The target is an RNA-binding protein from Clostridia, or possibly one domain of it: MTGKLALSKAGHDKDKLYLIVKEEQDMVYLADGRKRGLLNPKKKNRRHIQVIHEGVSEEELERFFQNPAWADTQIRERIELFNRRMKPE

The starting design was a helical minibinder of 83 residues: QELSVEQAERLLRQVEQAANSDNAFVVLEYAVKMFERALKNSSNPKAIAPLISRLRILLFRAREREREREERERERERERERQ

Here is the predicted structure of the unmutated complex.
Amino acid sequence: MTGKLALSKAGHDKDKLYLIVKEEQDMVYLADGRKRGLLNPKKKNRRHIQVIHEGVSEEELERFFQNPAWADTQIRERIELFNRRMKPE
Amino acid sequence: QELSVEQAERLLRQVEQAANSDNAFVVLEYAVKMFERALKNSSNPKAIAPLISRLRILLFRAREREREREERERERERERERQ
Repeated sequence: MTGKLALSKAGHDKDKLYLIVKEEQDMVYLADGRKRGLLNPKKKNRRHIQVIHEGVSEEELERFFQNPAWADTQIRERIELFNRRMKPE
Repeated sequence: QELSVEQAERLLRQVEQAANSDNAFVVLEYAVKMFERALKNSSNPKAIAPLISRLRILLFRAREREREREERERERERERERQ
């Protein structure tokens, strides 16, 4: 599920969107391009997120790690684009 | 996919500034893999190899911090279950 979007289901960040940048055992590592940039991902248990089957390819994610400052902009834009599509009329 | 020596040095500086953050091992693992690939394909491997060595030390330290945090979390869970 690395490279897909995730919706937080619990905690102080409930309903917030992230990009999944790593998955390890029961944990996922999340970036939003703002407080949780690619160089400072947030750790959550995967049971506390909903996976969204939309995001970036493995190749795009590799490019993100090559240029983290640029990647944070891209992550913010992808999250905002998804949010706009989910808005009611 | 091609990482020049300049790009490698720039990325290393960014990663070093973030290396003490809680989940720094995530970016460090990617950096090591990218630098290892660049070493294989580089016309100047002597310039890249020391950067990989520095990254591996940083990654080792970040993984140790993560293991220590996980052990502390497991102990807190056991104490809560006893109470």

The site spanned the target's strands, loops and helices. The strands presented Tyr29 among the charged Lys22, Glu24 and Lys43, a loop supplied Arg36, Leu39, Asn40 and Pro41, and a helical region added Glu62, Phe65, Gln66 and Pro68. The binder laid its second helix across this surface, with further contacts from the preceding loop and its other two helices.

All structures and binding effects described here were computed, not measured. Each variant was made from the best design so far, the incumbent, and compared with it.

## Phe25Leu

In the binder's second helix, Phe25 rested against target Lys22 and Tyr29. Introduced into the binder, Phe25Leu gave a predicted affinity that was severely compromised. The variant could not be placed on the target with confidence. Leucine is hydrophobic but smaller and branched, which suggests that this surface needed the broad face of a ring.

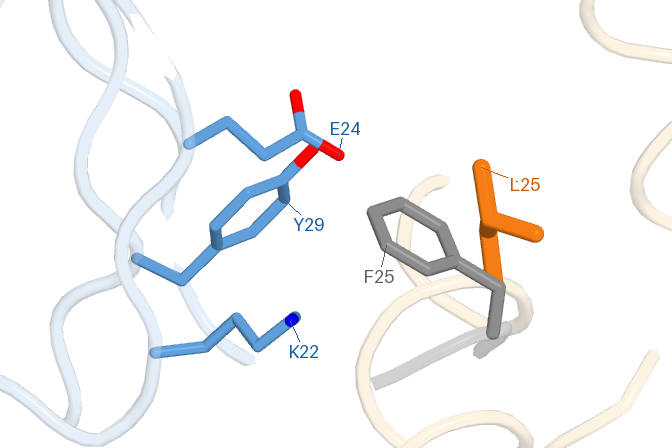
Phe25Leu, with the old side chain in gray, the new one in orange, and target Lys22, Glu24 and Tyr29 in blue. The close-ups each come from a single predicted structure, whose polar contacts are dashed; the description keeps to bonds found in a majority of the models.

## Tyr30Leu

Binder Tyr30, also in the second helix, packed against target Phe65. The computed effect of Tyr30Leu on binding was strongly unfavorable, and no reliable complex emerged. Aromatic rings pack well against each other, and the shorter leucine probably could not replace that pairing.

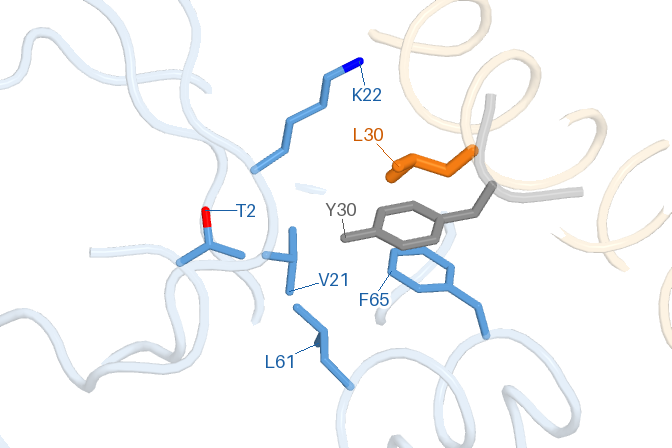
Tyr30Leu, shown with target residues including Val21, Leu61 and Phe65.

## Phe25Trp

Phe25Trp enlarged the binder ring that lay against target Lys22 and Tyr29. In this variant, predicted recognition of the target was about equal to that of the incumbent. Tryptophan kept both contacts and reached target Glu24, while binder Val26 lost its packing against target Pro41. A larger aromatic seemed acceptable but brought no net gain, so the starting design remained the incumbent.

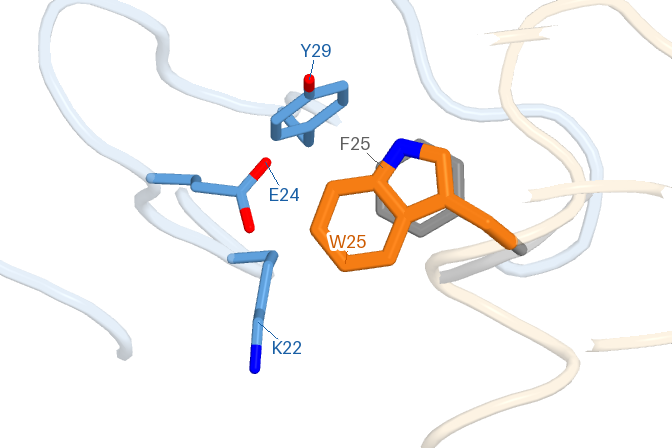
Phe25Trp beside target Lys22, Glu24 and Tyr29.

## Ala18Met

Ala18, in the binder's first helix, touched Leu39 in the target's loop. The Ala18Met variant was predicted to bind far worse, and its position on the target was uncertain. Where a methyl group already meets the partner there may be little spare room, so methionine plausibly crowded the loop.

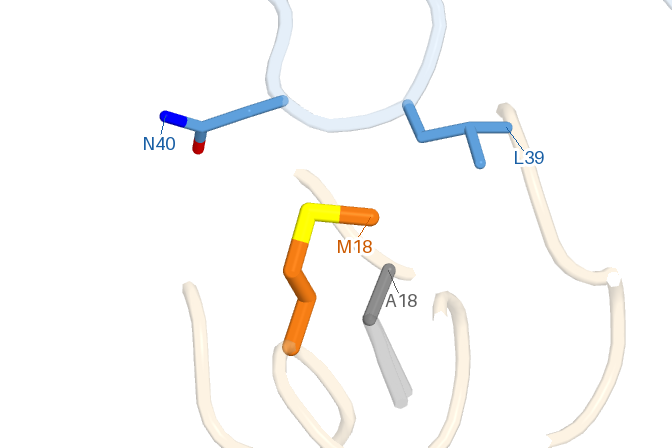
Ala18Met beside target Leu39 and Asn40.

## Glu70Asp

Binder Glu70, in the third helix, formed a salt bridge with target Lys43. Glu70Asp was evaluated for its effect on binding, and the prediction was favorable. Aspartate kept the bridge, while binder Ser21 gained packing against target Asn40 and binder Glu66 gained a hydrogen bond to target Tyr29. An acid shorter by one methylene may have let the binder settle more snugly. This variant became the incumbent.

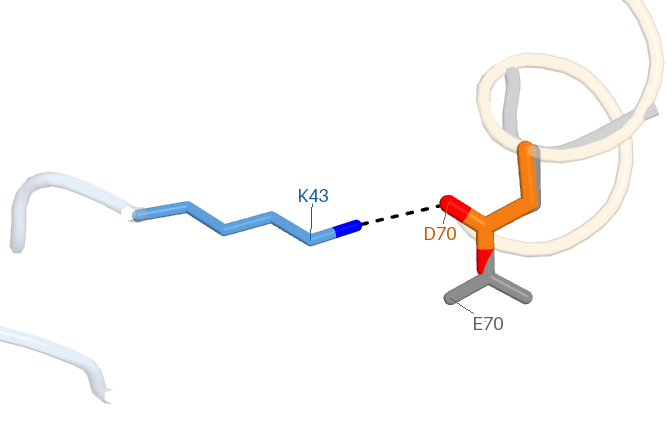
Glu70Asp beside target Lys43.

## Asn23Arg

In the loop before the binder's second helix, Asn23 lay against target Tyr29 and Pro41 and hydrogen-bonded to the backbone of that proline. Carrying Asn23Arg, the binder formed a modelled interaction much weaker than the incumbent's. Arginine retained the packing and reached target Lys43, but lost the hydrogen bond and brought positive charge near target Arg36. Both changes probably contributed to the decline.

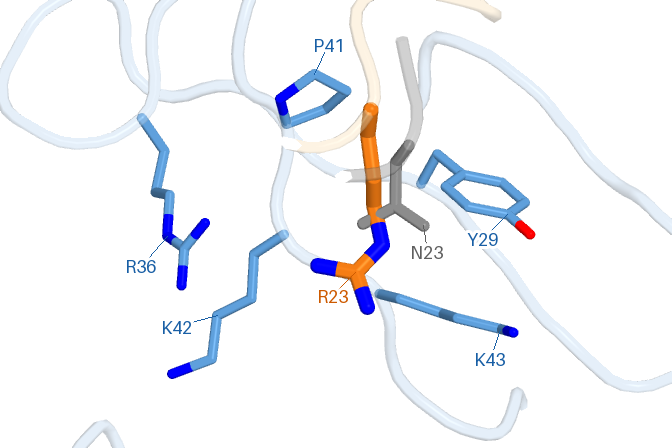
Asn23Arg among target Tyr29, Arg36, Pro41, Lys42 and Lys43.

## Arg63Thr

From the third helix, binder Arg63 made a salt bridge with target Glu24 while lying near the like-charged target Lys22. Introducing Arg63Thr sharply reduced the predicted affinity and left no dependable bound structure. Threonine would relieve the repulsion but also remove the bridge, which was apparently worth more.

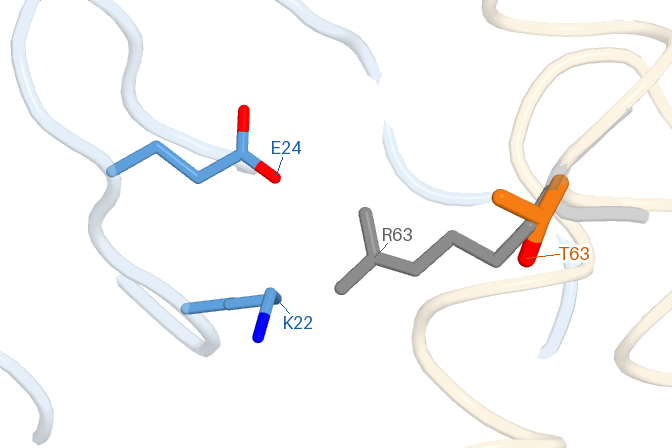
Arg63Thr beside target Lys22 and Glu24.

## Tyr30Ser

Tyr30Ser exchanged the binder ring that met target Phe65 for a small polar side chain. Its computed effect on binding was heavily unfavorable, with no convincing placement on the target. Serine has a hydroxyl, as tyrosine does, and leucine had offered hydrophobic bulk. That neither sufficed points to a need for the ring and its reach.

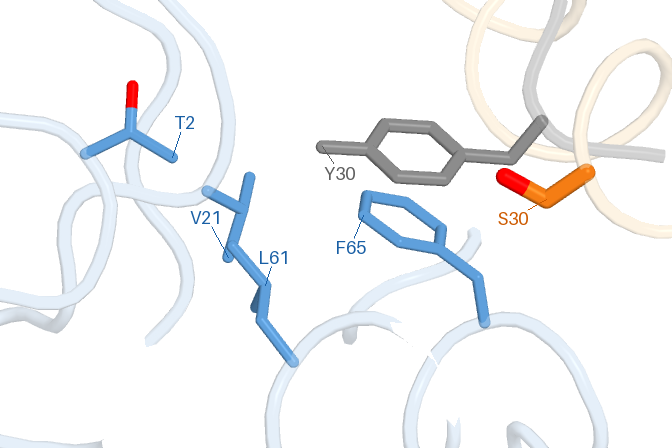
Tyr30Ser with target Thr2, Val21, Leu61 and Phe65.

## Phe25Ala

Phe25Ala trimmed the binder side chain covering target Lys22 and Tyr29 to a methyl group. Predicted recognition of the target was far poorer than in the incumbent, and the bound arrangement was unresolved. Alanine presumably left bare the tyrosine ring and the hydrocarbon stem of the lysine, both useful packing surfaces.

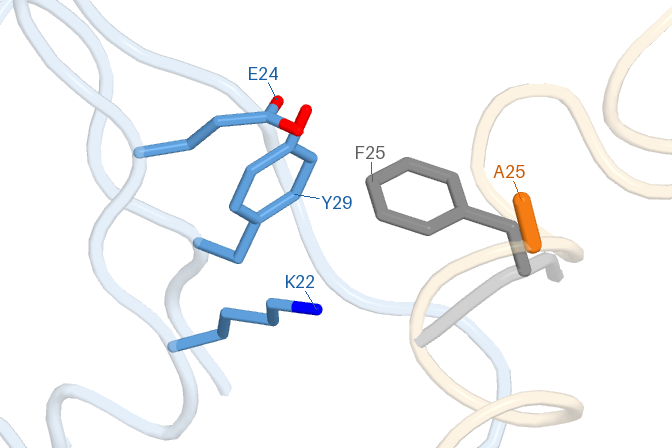
Phe25Ala beside target Lys22, Glu24 and Tyr29.

## Glu29Gln

Binder Glu29, in the second helix, formed a salt bridge with target Lys22 but also sat near the negative target Glu24. The Glu29Gln variant was expected to bind far worse, and it yielded no trustworthy complex. Glutamine preserves the approximate shape of glutamate without its charge, so the attraction to the lysine probably outweighed the nearby repulsion.

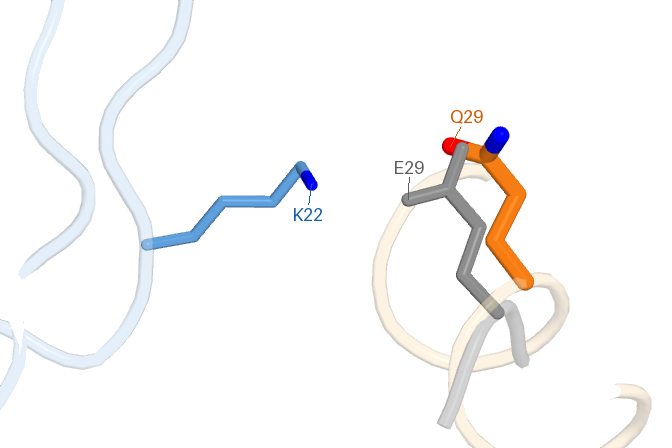
Glu29Gln, laid onto the earlier design's pose, beside target Lys22.

## Arg37Tyr

Farther along the incumbent's second helix, Arg37 formed a salt bridge with target Glu62. When Arg37Tyr was evaluated for binding, the prediction was strongly unfavorable. Tyrosine found no stable partner, and binder Gln1, Leu3 and Leu11 all lost contact with target Gln66. The charge pair may have held this whole edge of the interface in place.

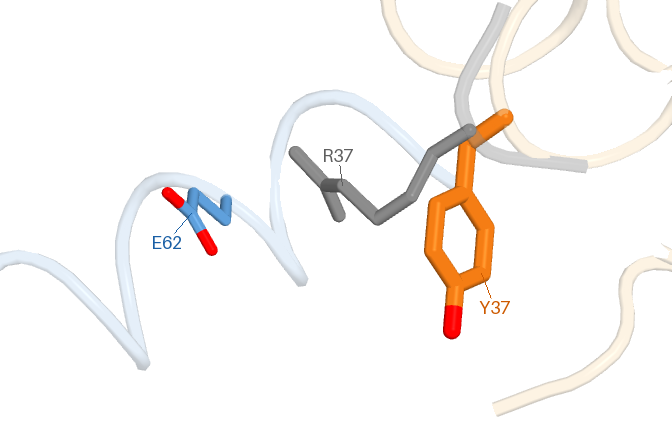
Arg37Tyr beside target Glu62.

## Arg37Phe

Arg37Phe put a nonpolar ring in place of the same binder arginine, the partner of target Glu62. With this edit, the binder's modelled interaction was far weaker than the incumbent's, and no binding geometry could be assigned confidently. As with tyrosine, aromatic bulk seemed a poor substitute for a positive charge facing a carboxylate.

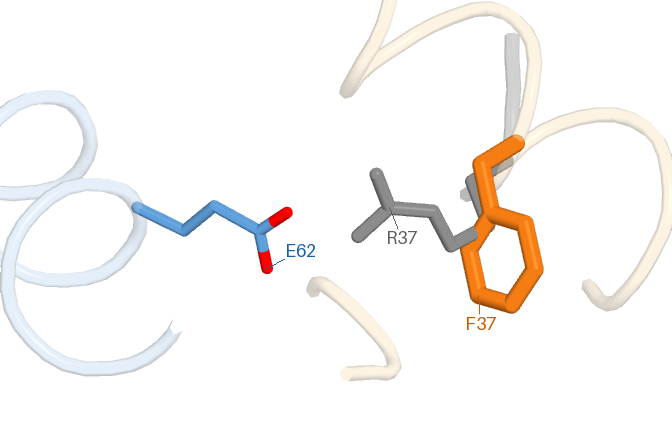
Arg37Phe beside target Glu62.

## Asn23Gly

Asn23Gly removed the binder side chain that touched target Tyr29 and Pro41 and bonded to the proline's backbone. Introduced into the incumbent, it gave a lower predicted affinity. Glycine only grazed those residues, although binder Phe25 picked up contact with target Glu24. The penalty was milder than with arginine, perhaps because glycine gave up the hydrogen bond without adding bulk or charge.

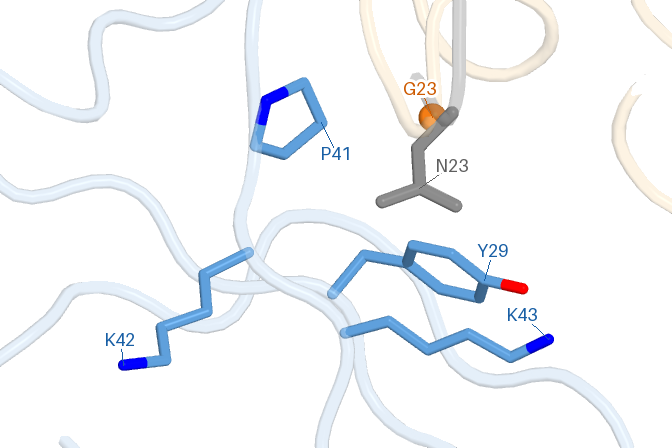
Asn23Gly with target Tyr29, Pro41, Lys42 and Lys43.

## Arg63Asn

Arg63Asn placed a neutral amide where the binder's arginine had paired with target Glu24, close to target Lys22. The computed effect on binding was very unfavorable, and the complex was too uncertain to interpret. Like threonine, asparagine can form hydrogen bonds, but it probably lacked the length and charge needed to engage the glutamate.

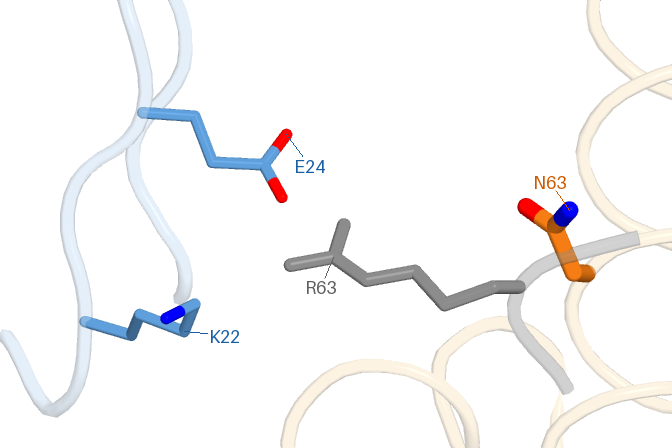
Arg63Asn beside target Lys22 and Glu24.

## Asn23Trp

Asn23Trp brought a large ring system to the binder loop position that nestled against target Tyr29 and Pro41. In this variant, modelled recognition of the target was much poorer than in the incumbent, with no well-defined bound structure. Together with arginine and glycine, tryptophan suggested that the spot suited a compact side chain able to hydrogen-bond to the target's backbone.

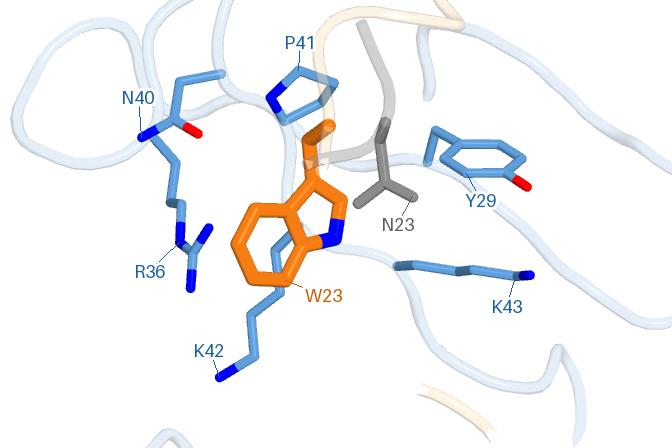
Asn23Trp among target residues including Tyr29, Arg36, Asn40 and Pro41.

## Phe25Asp

Phe25Asp substituted an acid for the binder ring lying on target Lys22 and Tyr29. The variant was predicted to bind far worse and could not be positioned reliably. Although aspartate could in principle pair with the lysine, it offers little packing surface, and it might also have been repelled by target Glu24.

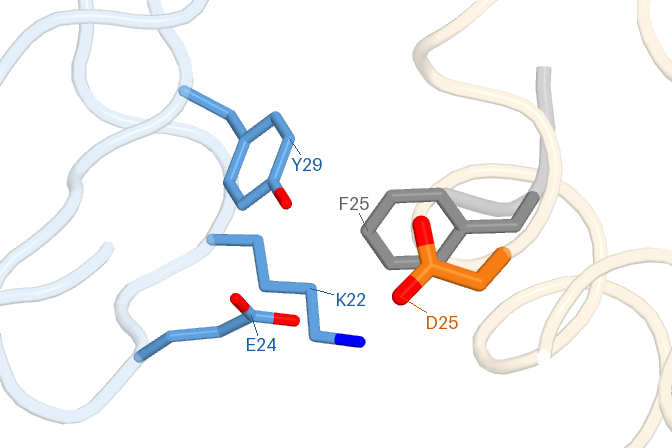
Phe25Asp beside target Lys22, Glu24 and Tyr29.

## Leu3Met

Leu3, in the loop at the binder's amino terminus, leaned on target Gln66. Leu3Met was evaluated for its effect on binding, and the computed call was favorable. Methionine kept that contact, and binder Asp22 gained a salt bridge with target Arg36. Meanwhile, binder Gln1 and Leu11 let go of target Gln66, and binder Ser21 lost a hydrogen bond to the backbone of target Leu39.

The flexible methionine may have allowed a small shift in seating, but these mixed changes do not clearly explain the gain. The variant, which retained Glu70Asp, became the incumbent.

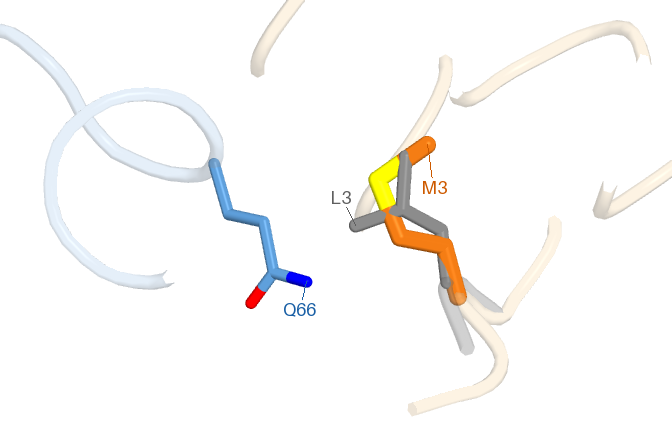
Leu3Met beside target Gln66.

## Phe25His

Phe25His offered a smaller, more polar ring where the binder met target Lys22 and Tyr29. Carrying it, the binder formed a predicted interaction far weaker than the incumbent's. Histidine still touched the tyrosine but no longer the lysine, and among other rearrangements the bridge from binder Asp22 to target Arg36 disappeared. Aromaticity alone seemed insufficient, since the ring apparently also had to be large and hydrophobic.

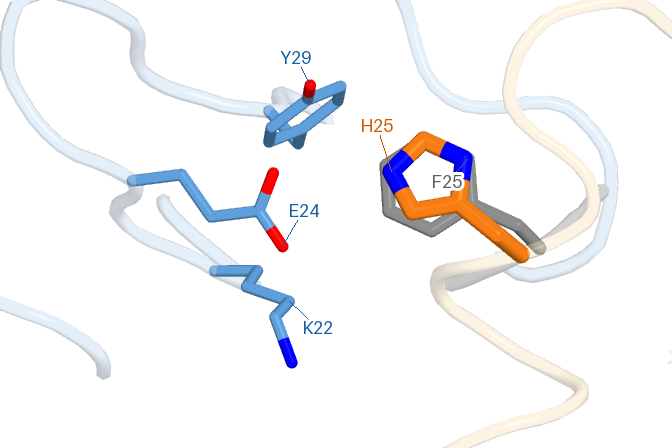
Phe25His beside target Lys22, Glu24 and Tyr29.

## Asp22Ser

Binder Asp22, in the loop between the first two helices, formed a salt bridge with target Arg36. Introducing Asp22Ser severely compromised the predicted affinity. Serine made no persistent contact with the target. Binder Leu11, Ser21 and Met34 regained contacts with target Gln66, Leu39 and Phe65, respectively, but these apparently could not make up for the lost charge pair.

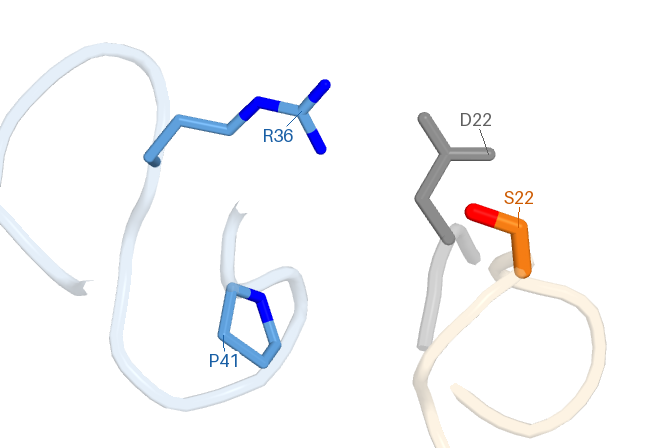
Asp22Ser beside target Arg36 and Pro41.

## What the predictions favored

The best design carried Leu3Met and Glu70Asp. It had a confidently modelled interface and was predicted to bind far better than the starting design.

Its sequence was: QEMSVEQAERLLRQVEQAANSDNAFVVLEYAVKMFERALKNSSNPKAIAPLISRLRILLFRARERERERDERERERERERERQ

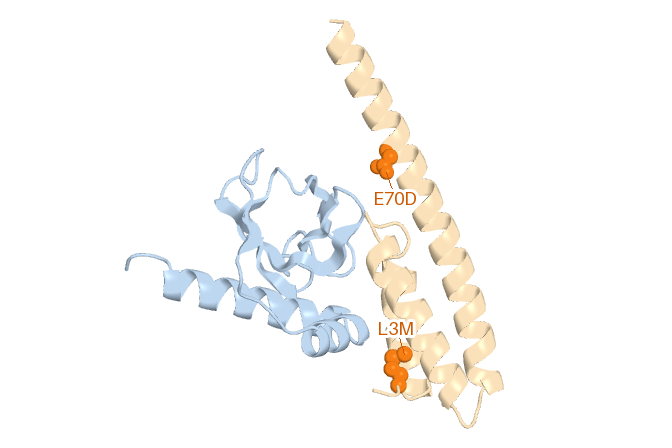
The whole final complex, with the target in pale blue, the binder in pale orange, and the side chains of binder Met3 and Asp70 as orange spheres.

At the center of the interface, the predictions favored aromatic packing from the binder's second helix. Position 25 needed a large hydrophobic ring, phenylalanine or tryptophan, over target Lys22 and Tyr29, and position 30 did best with tyrosine against target Phe65. Along the target's loop, compact side chains were preferred, with binder Ala18 against target Leu39 and binder Asn23 bonded to the backbone of target Pro41.

Around this center, the predictions favored complementary charges. Binder Asp22, Glu29 and Asp70 paired with target Arg36, Lys22 and Lys43, respectively, while binder Arg37 and Arg63 paired with target Glu62 and Glu24. Every tested edit that neutralized one of these binder residues carried a large predicted cost, even where a like charge lay nearby.

The changes to avoid were therefore shrinking or removing the central rings, adding bulk at binder position 18, replacing binder Asn23, and giving up a salt bridge. The predicted gains came from conservative edits toward the ends of the binder, methionine at position 3 and aspartate at position 70, each of which kept an existing contact while adjusting the shape or reach of the side chain.